# Mutating a minibinder against an EthD family reductase

The target was an EthD family reductase from Hyphomicrobiales.

Target sequence: MIRRVSFIRRKDGITRDEFEAIWTGEHAAIVRQVPGIRGIRFSMIDHLAPADIGWDGVGETWFDTIADADRAFATEPFASRLAVNRPQFIGHAHSCYIVERDPVPPSALANLEEKK

Starting binder sequence: MKSPEEELGELIKEIWEELDKDDADIEKLEELLKEFKETLEYGKKSGELSESQVEQYEYVAEVFEREIKRKKEEQQ

Co-folded model of the target and the binder:
């Protein structure tokens, strides 16, 4: 299983609360319907740190393979829906695929995930 | 009269239909992707696509480039 990770900065002129509402609402409703999606996590970046790091949130989606993830976000009707929805709340985004390296396995998280 | 959005959507469907074939025609795929990129550039220059729409469709073009490359390798 692979993870597609997106770093997202909100568009100018909206608050973090407005960004989160659209992201976890209408946007999540589109993303949960893409083919092959296995899981979704949206995380708001904590701004208690002394410097703005340029991002407001991190989105993670799980798929069986990179090809499945590529297709999910590049097929209709989802590509068109995302093209319309994204300008409502996203100023900039950058996405990548990650490969897990576990020097210390997160066994506690694995137990919690099994109980879902 | 077709908007850039409508034409890009139709091309997306055509490209996936061809990619899904066991004997996909690589030259056809390359022609369709060229049309996709030309339509995207027109929508960008004419202002009919927003910056965020352009970013989304540029990502889609990158996906198609990877998928066509993979299909070429599978047929060799």
């Amino acid at each position: 299983m692979i993870r597609r990770v997106s770093f997202i900065r909100r568009k100018d002129g909206i608050t973090r609360d407005e960004f989160e509402a659209i992201w976890t609402g209408e946007h999540a409703a589109i993303v949960r319907q893409v083919p092959g999606i296995r899981g979704i996590r949206f995380s708001m970046i904590d701004h208690l740190a002394p410097a703005d790091i340029g991002w407001d949130g991190v989105g993670e989606t799980w798929f069986d393979t990179i090809a499945d993830a590529d297709r999910a976000f590049a097929t209709e009707p989802f590509a068109s829906r995302l093209a319309v929805n994204r300008p409502q709340f996203i100023g900039h985004a950058h996405s990548c695929y990650i490969v897990e390296r576990d020097p210390v396995p997160p066994s506690a998280l694995a137990n919690l995930e099994e109980k879902k | 009269m077709k908007s850039p959005e409508e034409e890009l959507g139709e091309l997306i469907k055509e490209i996936w239909e061809e990619l899904d074939k066991d004997d996909a025609d690589i030259e056809k795929l390359e022609e369709l992707l060229k049309e996709f990129k030309e339509t995207l550039e027109y929508g960008k220059k004419s202002g009919e696509l927003s910056e965020s729409q352009v970013e989304q469709y540029e990502y889609v073009a990158e996906v198609f480039e990877r998928e066509i490359k993979r299909k070429k390798e599978e047929q060799q």

Every structure here was predicted and every outcome inferred from those predictions, with nothing measured.

## The face of helix 3

The first mutant carried Q56->I/Y57->F/Y59->S/E65->Q, all in the binder's third helix. Q56 had donated a hydrogen bond to the backbone of target F73 and, like Y57, rested against target A83. Y59 had lain against target R4 and F73, while E65 had no lasting partner.

The calculation disfavored this mutant, and the starting sequence remained the working design. I56 met target A79, A83 and R86, but F57 only grazed target E76 and S80, and neither S59 nor Q65 held a contact. Binder I12 and W16 also slipped off target T75, and W16 lost its packing with A74. Giving up both a hydrogen bond and an aromatic contact may have been the cost, though no single mutation could be blamed.

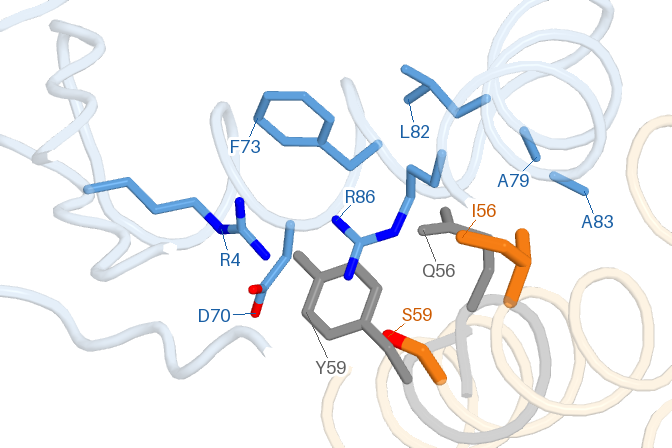
Q56->I and Y59->S near target R4, F73, A83 and R86, with old side chains in gray, new ones in orange and target residues in blue. In every panel, a dashed line is a polar contact in that particular model; only those that persist from model to model count as bonds in the text.

Next came Q56->I alone, replacing the amide that bonded to the backbone of target F73. Predicted affinity fell sharply, and the model could no longer place the binder reliably. Isoleucine has no polar side-chain group, so the result suggested that the hydrogen bond helped fix the helix in position. Why the same mutation did less harm in company was unclear.

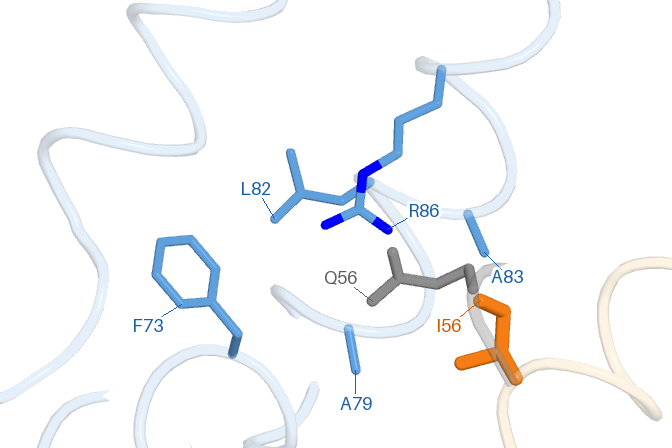
Q56->I beside target F73, A79, L82, A83 and R86.

E62->N removed a charge from a helix 3 position with no consistent partner on the target. The calculation was essentially indifferent, and the mutation was not kept. N62 found no partner either, which probably explained the result, although binder W16 lost its contact with target T75.

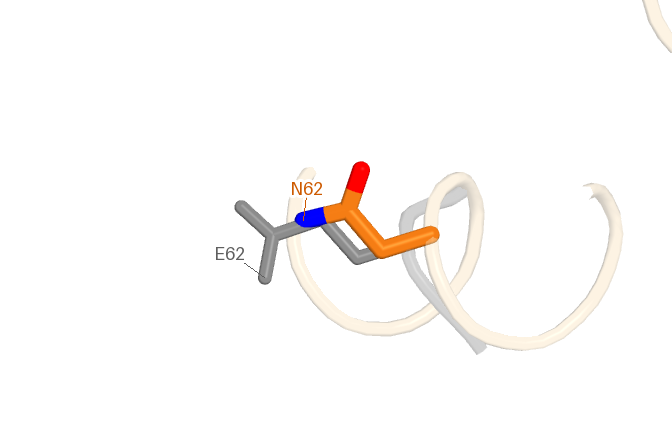
E62->N, with no target residue near enough to be drawn.

## Helix 1 and the two ends of the interface

W16->M/S52->L changed two distant sites. In helix 1, W16 had spread over target R71, A74 and T75 and hydrogen-bonded to the backbone of A74. In helix 3, S52 had touched target P87.

By the model, this mutant was far less likely to bind, and no dependable arrangement of the complex emerged. Methionine offers neither the broad ring of tryptophan nor its NH donor, which made position 16 a natural suspect. The leucine could not be cleared, however, since neither mutation was tried alone.

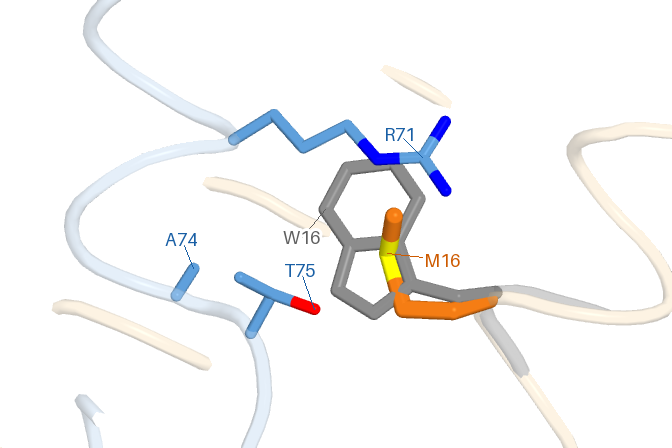
W16->M near target R71, A74 and T75, with the mutant laid onto the earlier design's pose.

The following mutant was G9->Y/I12->R/S50->Y/R66->Y. In helix 1, G9 had skimmed target E76, and I12 had sat against target T75 and E76. The loop residue S50 had just reached target P87, and R66 in helix 3 had formed a salt bridge with target D70.

These mutations were predicted to destabilize the complex severely, leaving the binder's position uncertain. An arginine near target E76 might have looked attractive, but it displaced a compact nonpolar side chain. Added bulk at positions 9 and 50 and the loss of the charge pair at 66 were other possible causes.

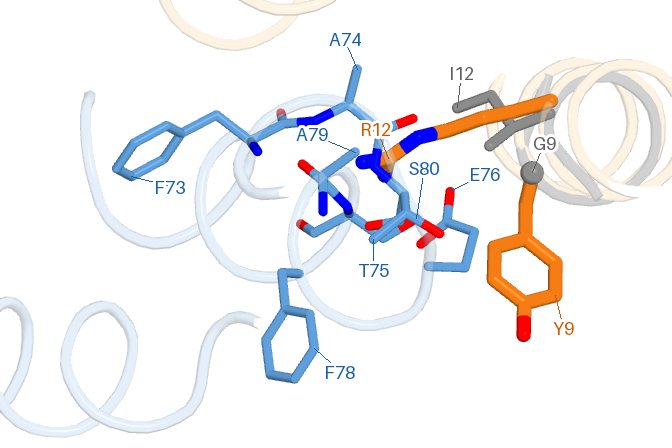
I12->R and G9->Y near target T75, E76, A79 and S80, with the mutant laid onto the earlier design's pose.

E55->V altered a helix 3 glutamate that lay at the fringe of target R86 and H92. Predicted affinity dropped, so the working design stood. V55 made only glancing contact with target R86 and A93, and the contacts did little to explain the result. Glutamate may have offered a loose attraction to the arginine, and valine is also less comfortable in a helix.

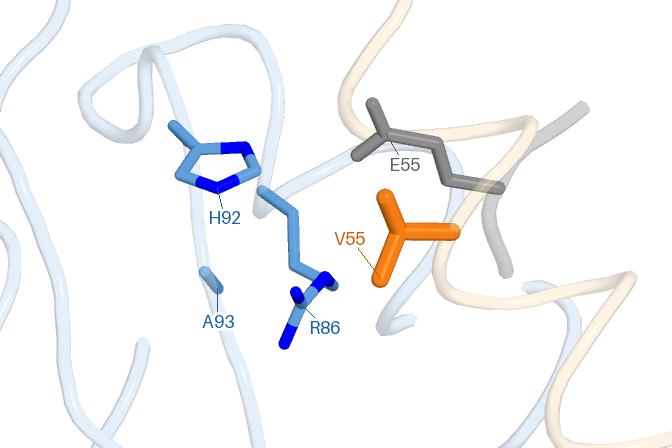
E55->V beside target R86, H92 and A93.

V60->L added one carbon to the helix 3 residue that sat against target A74. The calculation strongly disfavored it and gave no trustworthy placement of the binder. Because alanine is so short, the two backbones probably came close here, leaving room for valine but not for the longer reach of leucine.

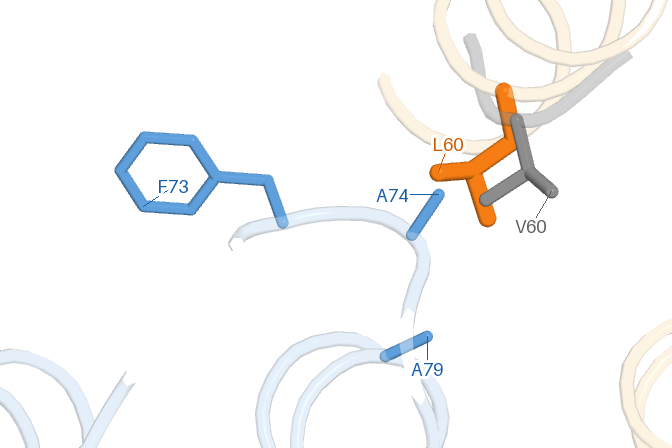
V60->L facing target F73, A74 and A79.

## Around target A83 and P87

E5->M/K13->N/S52->M/Y57->F involved both contacting helices. In helix 1, E5 had brushed target V84 and K13 had leaned on target E76. In helix 3, S52 had touched target P87 and Y57 had covered target A83.

Predicted affinity rose greatly, and this mutant became the working design. M52 stretched across target R86, P87 and I90, and M5 settled against target V84. N13 and F57 kept their predecessors' partners, while binder W16 lost its packing with target A74 and T75. The likeliest explanation was that the flexible methionines buried nonpolar surface that serine and glutamate had covered poorly, but the gain belonged to the four mutations together.

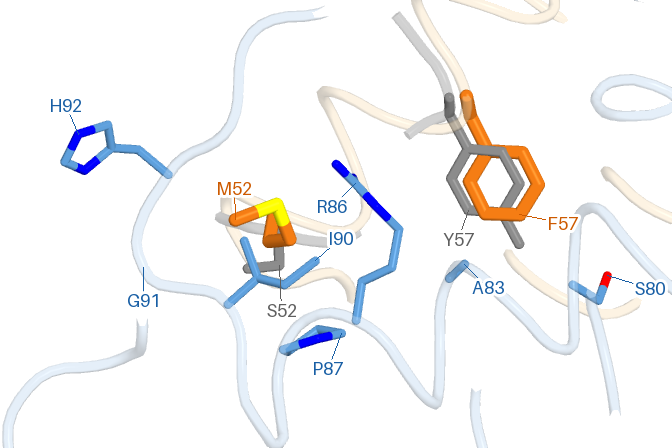
S52->M and Y57->F near target A83, R86, P87 and I90.

E62->N was then tried in the new working design, where E62 still had no regular contact with the target. The predicted stability of the complex stayed about the same, and the glutamate was retained. Asparagine again engaged nothing, so in both backgrounds this position seemed to matter little.

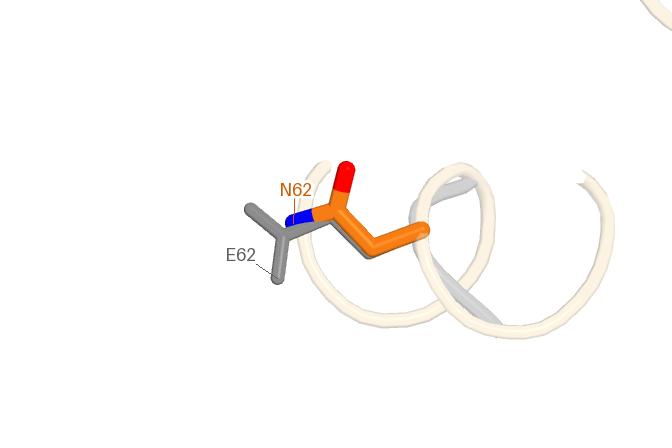
E62->N in the updated working design, with no target residue close enough to show.

K2->L/F64->L placed leucines at two peripheral positions. K2, in the binder's opening loop, had held no contact, and F64 in helix 3 had only just reached target A74.

The calculation favored the pair, and both were carried forward. Neither leucine made a lasting contact, but other binder residues shifted: M5 moved from target V84 to A83, W16 regained target T75, and M52 added target G91. The effect was presumably indirect, perhaps a small change in how the binder's helices sat together.

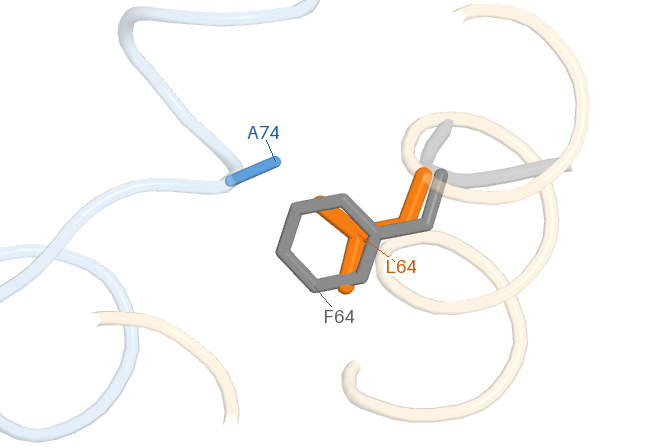
F64->L near target A74.

S50->L changed the loop serine that had lain at the very edge of target P87. The model judged this mutant more likely to bind, and it became the working design. L50 now rested properly against the proline, which binder M52 also touched. Here a single mutation earned the credit, most likely because leucine could cover the nonpolar ring better than a small, polar serine.

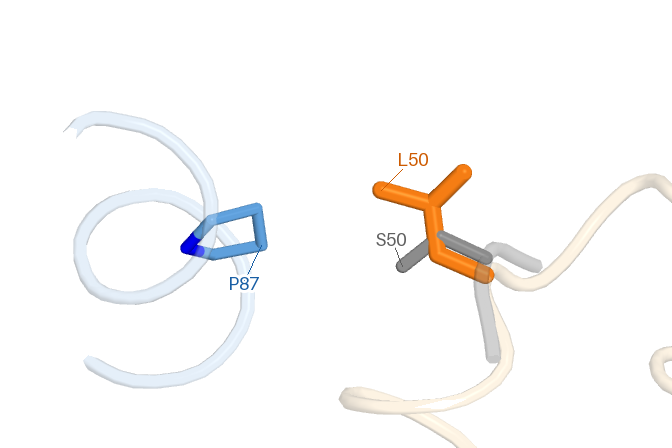
S50->L beside target P87.

## Along the target surface from D70 to R86

M5->F/Q56->I changed two binder residues that both touched target A83. In the working design, Q56 also lay against target L82, and its hydrogen bonds now went to the backbone of target A79 and A83.

The pair was predicted to destabilize the complex greatly and was discarded. F5 spread over target S80, A83 and V84, I56 met target L82, A83 and R86, and binder Y59 gained packing with target D70 and F73. Yet the hydrogen bonds from position 56 were gone, binder I12 left target T75, and M52 left target G91. As with Q56->I alone, nonpolar contact seemed unable to replace the amide, though the phenylalanine may have contributed.

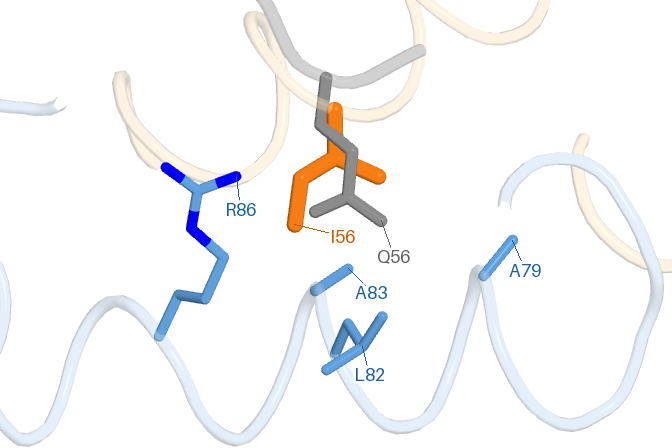
Q56->I in the updated working design, beside target A79, L82, A83 and R86.

Another mutant combined I12->L/N13->Q/Q56->S/E67->Q. Binder I12 had touched target T75 and E76, and N13 had touched E76. Q56 had made its two backbone hydrogen bonds, while binder E67 had only skirted target A67.

Predicted affinity fell steeply. L12 and Q13 both met target E76, and Q67 remained marginal, but L12 missed target T75, and binder W16 traded its packing on T75 for A74. S56 hydrogen-bonded to target R86 instead of the backbone at A79 and A83. Being polar was perhaps not enough at 56 without the reach of glutamine, although the weakened hold on T75 could also have mattered.

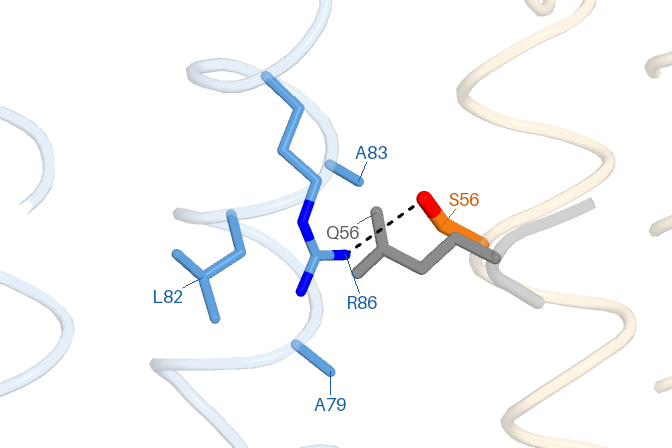
Q56->S near target A79, L82, A83 and R86.

D20->N/L50->I/V63->L/E67->L followed. At the end of helix 1, D20 had formed a salt bridge with target R71. L50 had covered target P87, V63 had sat against target D70 and A74, and E67 had lightly touched target A67.

By the model, the mutant was less likely to bind, and the working design was unchanged. I50 kept the proline, L63 added target F73, and L67 met target D70 and R71. Binder Q56 and Y59 gained hydrogen bonds to target R86 and R4, respectively. Against that, N20 lost its partner, binder Q53 lost its hydrogen bond to the backbone of target A83, and binder W16 and M52 let go of target T75 and G91. The broken salt bridge and a shifted fit may have outweighed the additions.

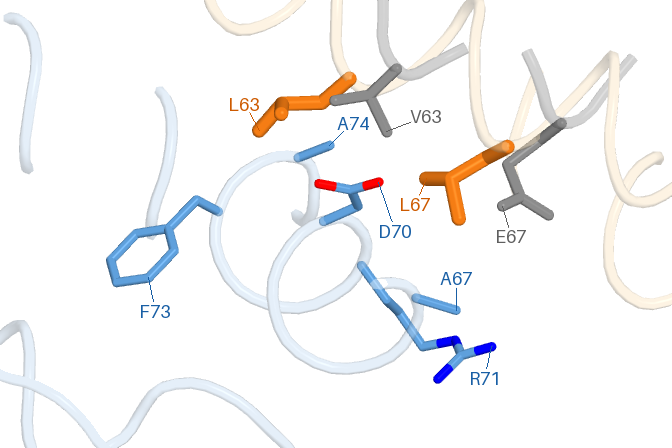
V63->L and E67->L near target A67, D70, R71, F73 and A74.

V60->W put the largest side chain where binder valine had faced target A74. The calculation disfavored it by a wide margin. W60 did reach target F73, A74 and A79, and binder Y59 picked up packing with target D70. However, binder I12 and W16 both came off target T75, and Q56 lost its bond to the backbone of target A79. Together with the leucine result, this pointed to a tight spot where extra bulk disturbed the neighboring contacts.

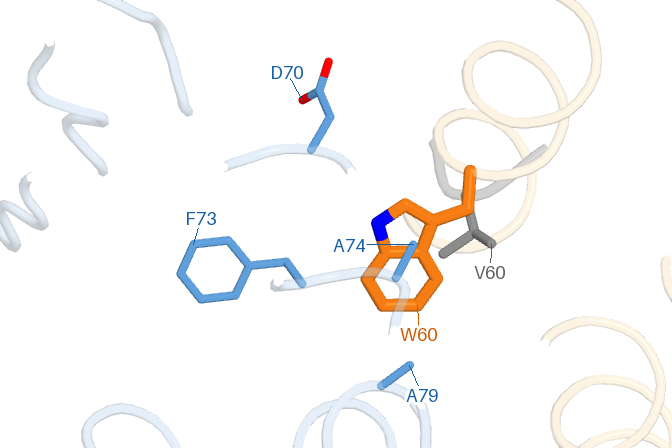
V60->W facing target D70, F73, A74 and A79.

M5->Y/I12->D/D20->Y/M52->F replaced four contacting residues. M5 had rested on target A83, I12 on target T75 and E76, and M52 on target R86, P87, I90 and G91. D20 had paired with target R71.

The complex was predicted to be far less stable, and the model settled on no reliable structure for it. D12 would have brought a negative charge near target E76, Y20 could not form the salt bridge, and rigid rings might not have fitted where methionines did. Any of these could have been responsible.

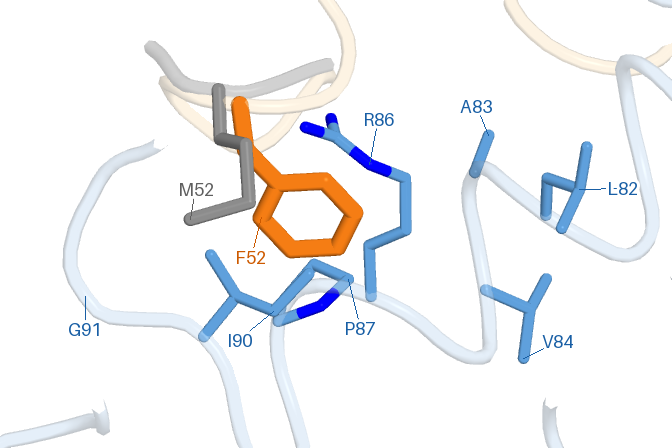
M52->F near target R86, P87, I90 and G91, with the mutant laid onto the earlier design's pose.

## The interface as a whole

The best design overall was the working design reached with S50->L, which carried K2->L/E5->M/K13->N/S50->L/S52->M/Y57->F/F64->L. The calculation favored it far above the start and modelled its interface with confidence.

Final binder sequence: MLSPMEELGELINEIWEELDKDDADIEKLEELLKEFKETLEYGKKSGELLEMQVEQFEYVAEVLEREIKRKKEEQQ

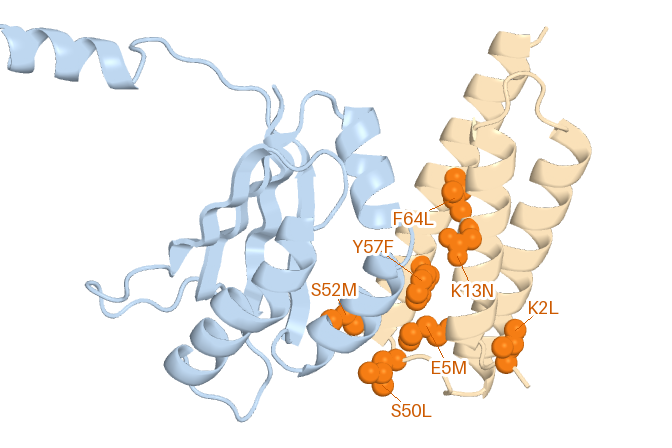
The whole final complex, with the target in pale blue, the binder in pale orange and side chains that differ from the start as orange spheres.

The predictions favored nonpolar cover at one end of the site: binder L50 on target P87, M52 across target R86, P87, I90 and G91, and M5 and F57 on target A83. Of these, only L50 was tested alone. In the middle, they favored glutamine at binder 56, bonding to the backbone of target A79 and A83 with support from Q53 at A83, and a small valine at binder 60 against target A74.

Toward the other end, the preferred design kept binder I12 against target T75 and E76, and W16 against target R71 and T75 with a hydrogen bond to the backbone of A74. Binder D20 paired with target R71, and binder R66 with target D70, which Y59 and V63 also contacted. The evidence for these residues came only from combined mutations.

The calculations argued against enlarging binder position 60, giving up the amide at 56 and putting valine at 55. More tentatively, they argued against charging position 12, replacing W16 or breaking either salt bridge. Added nonpolar contact was favored around target P87, where the backbone hydrogen bonds and the close fit at the center could stay intact.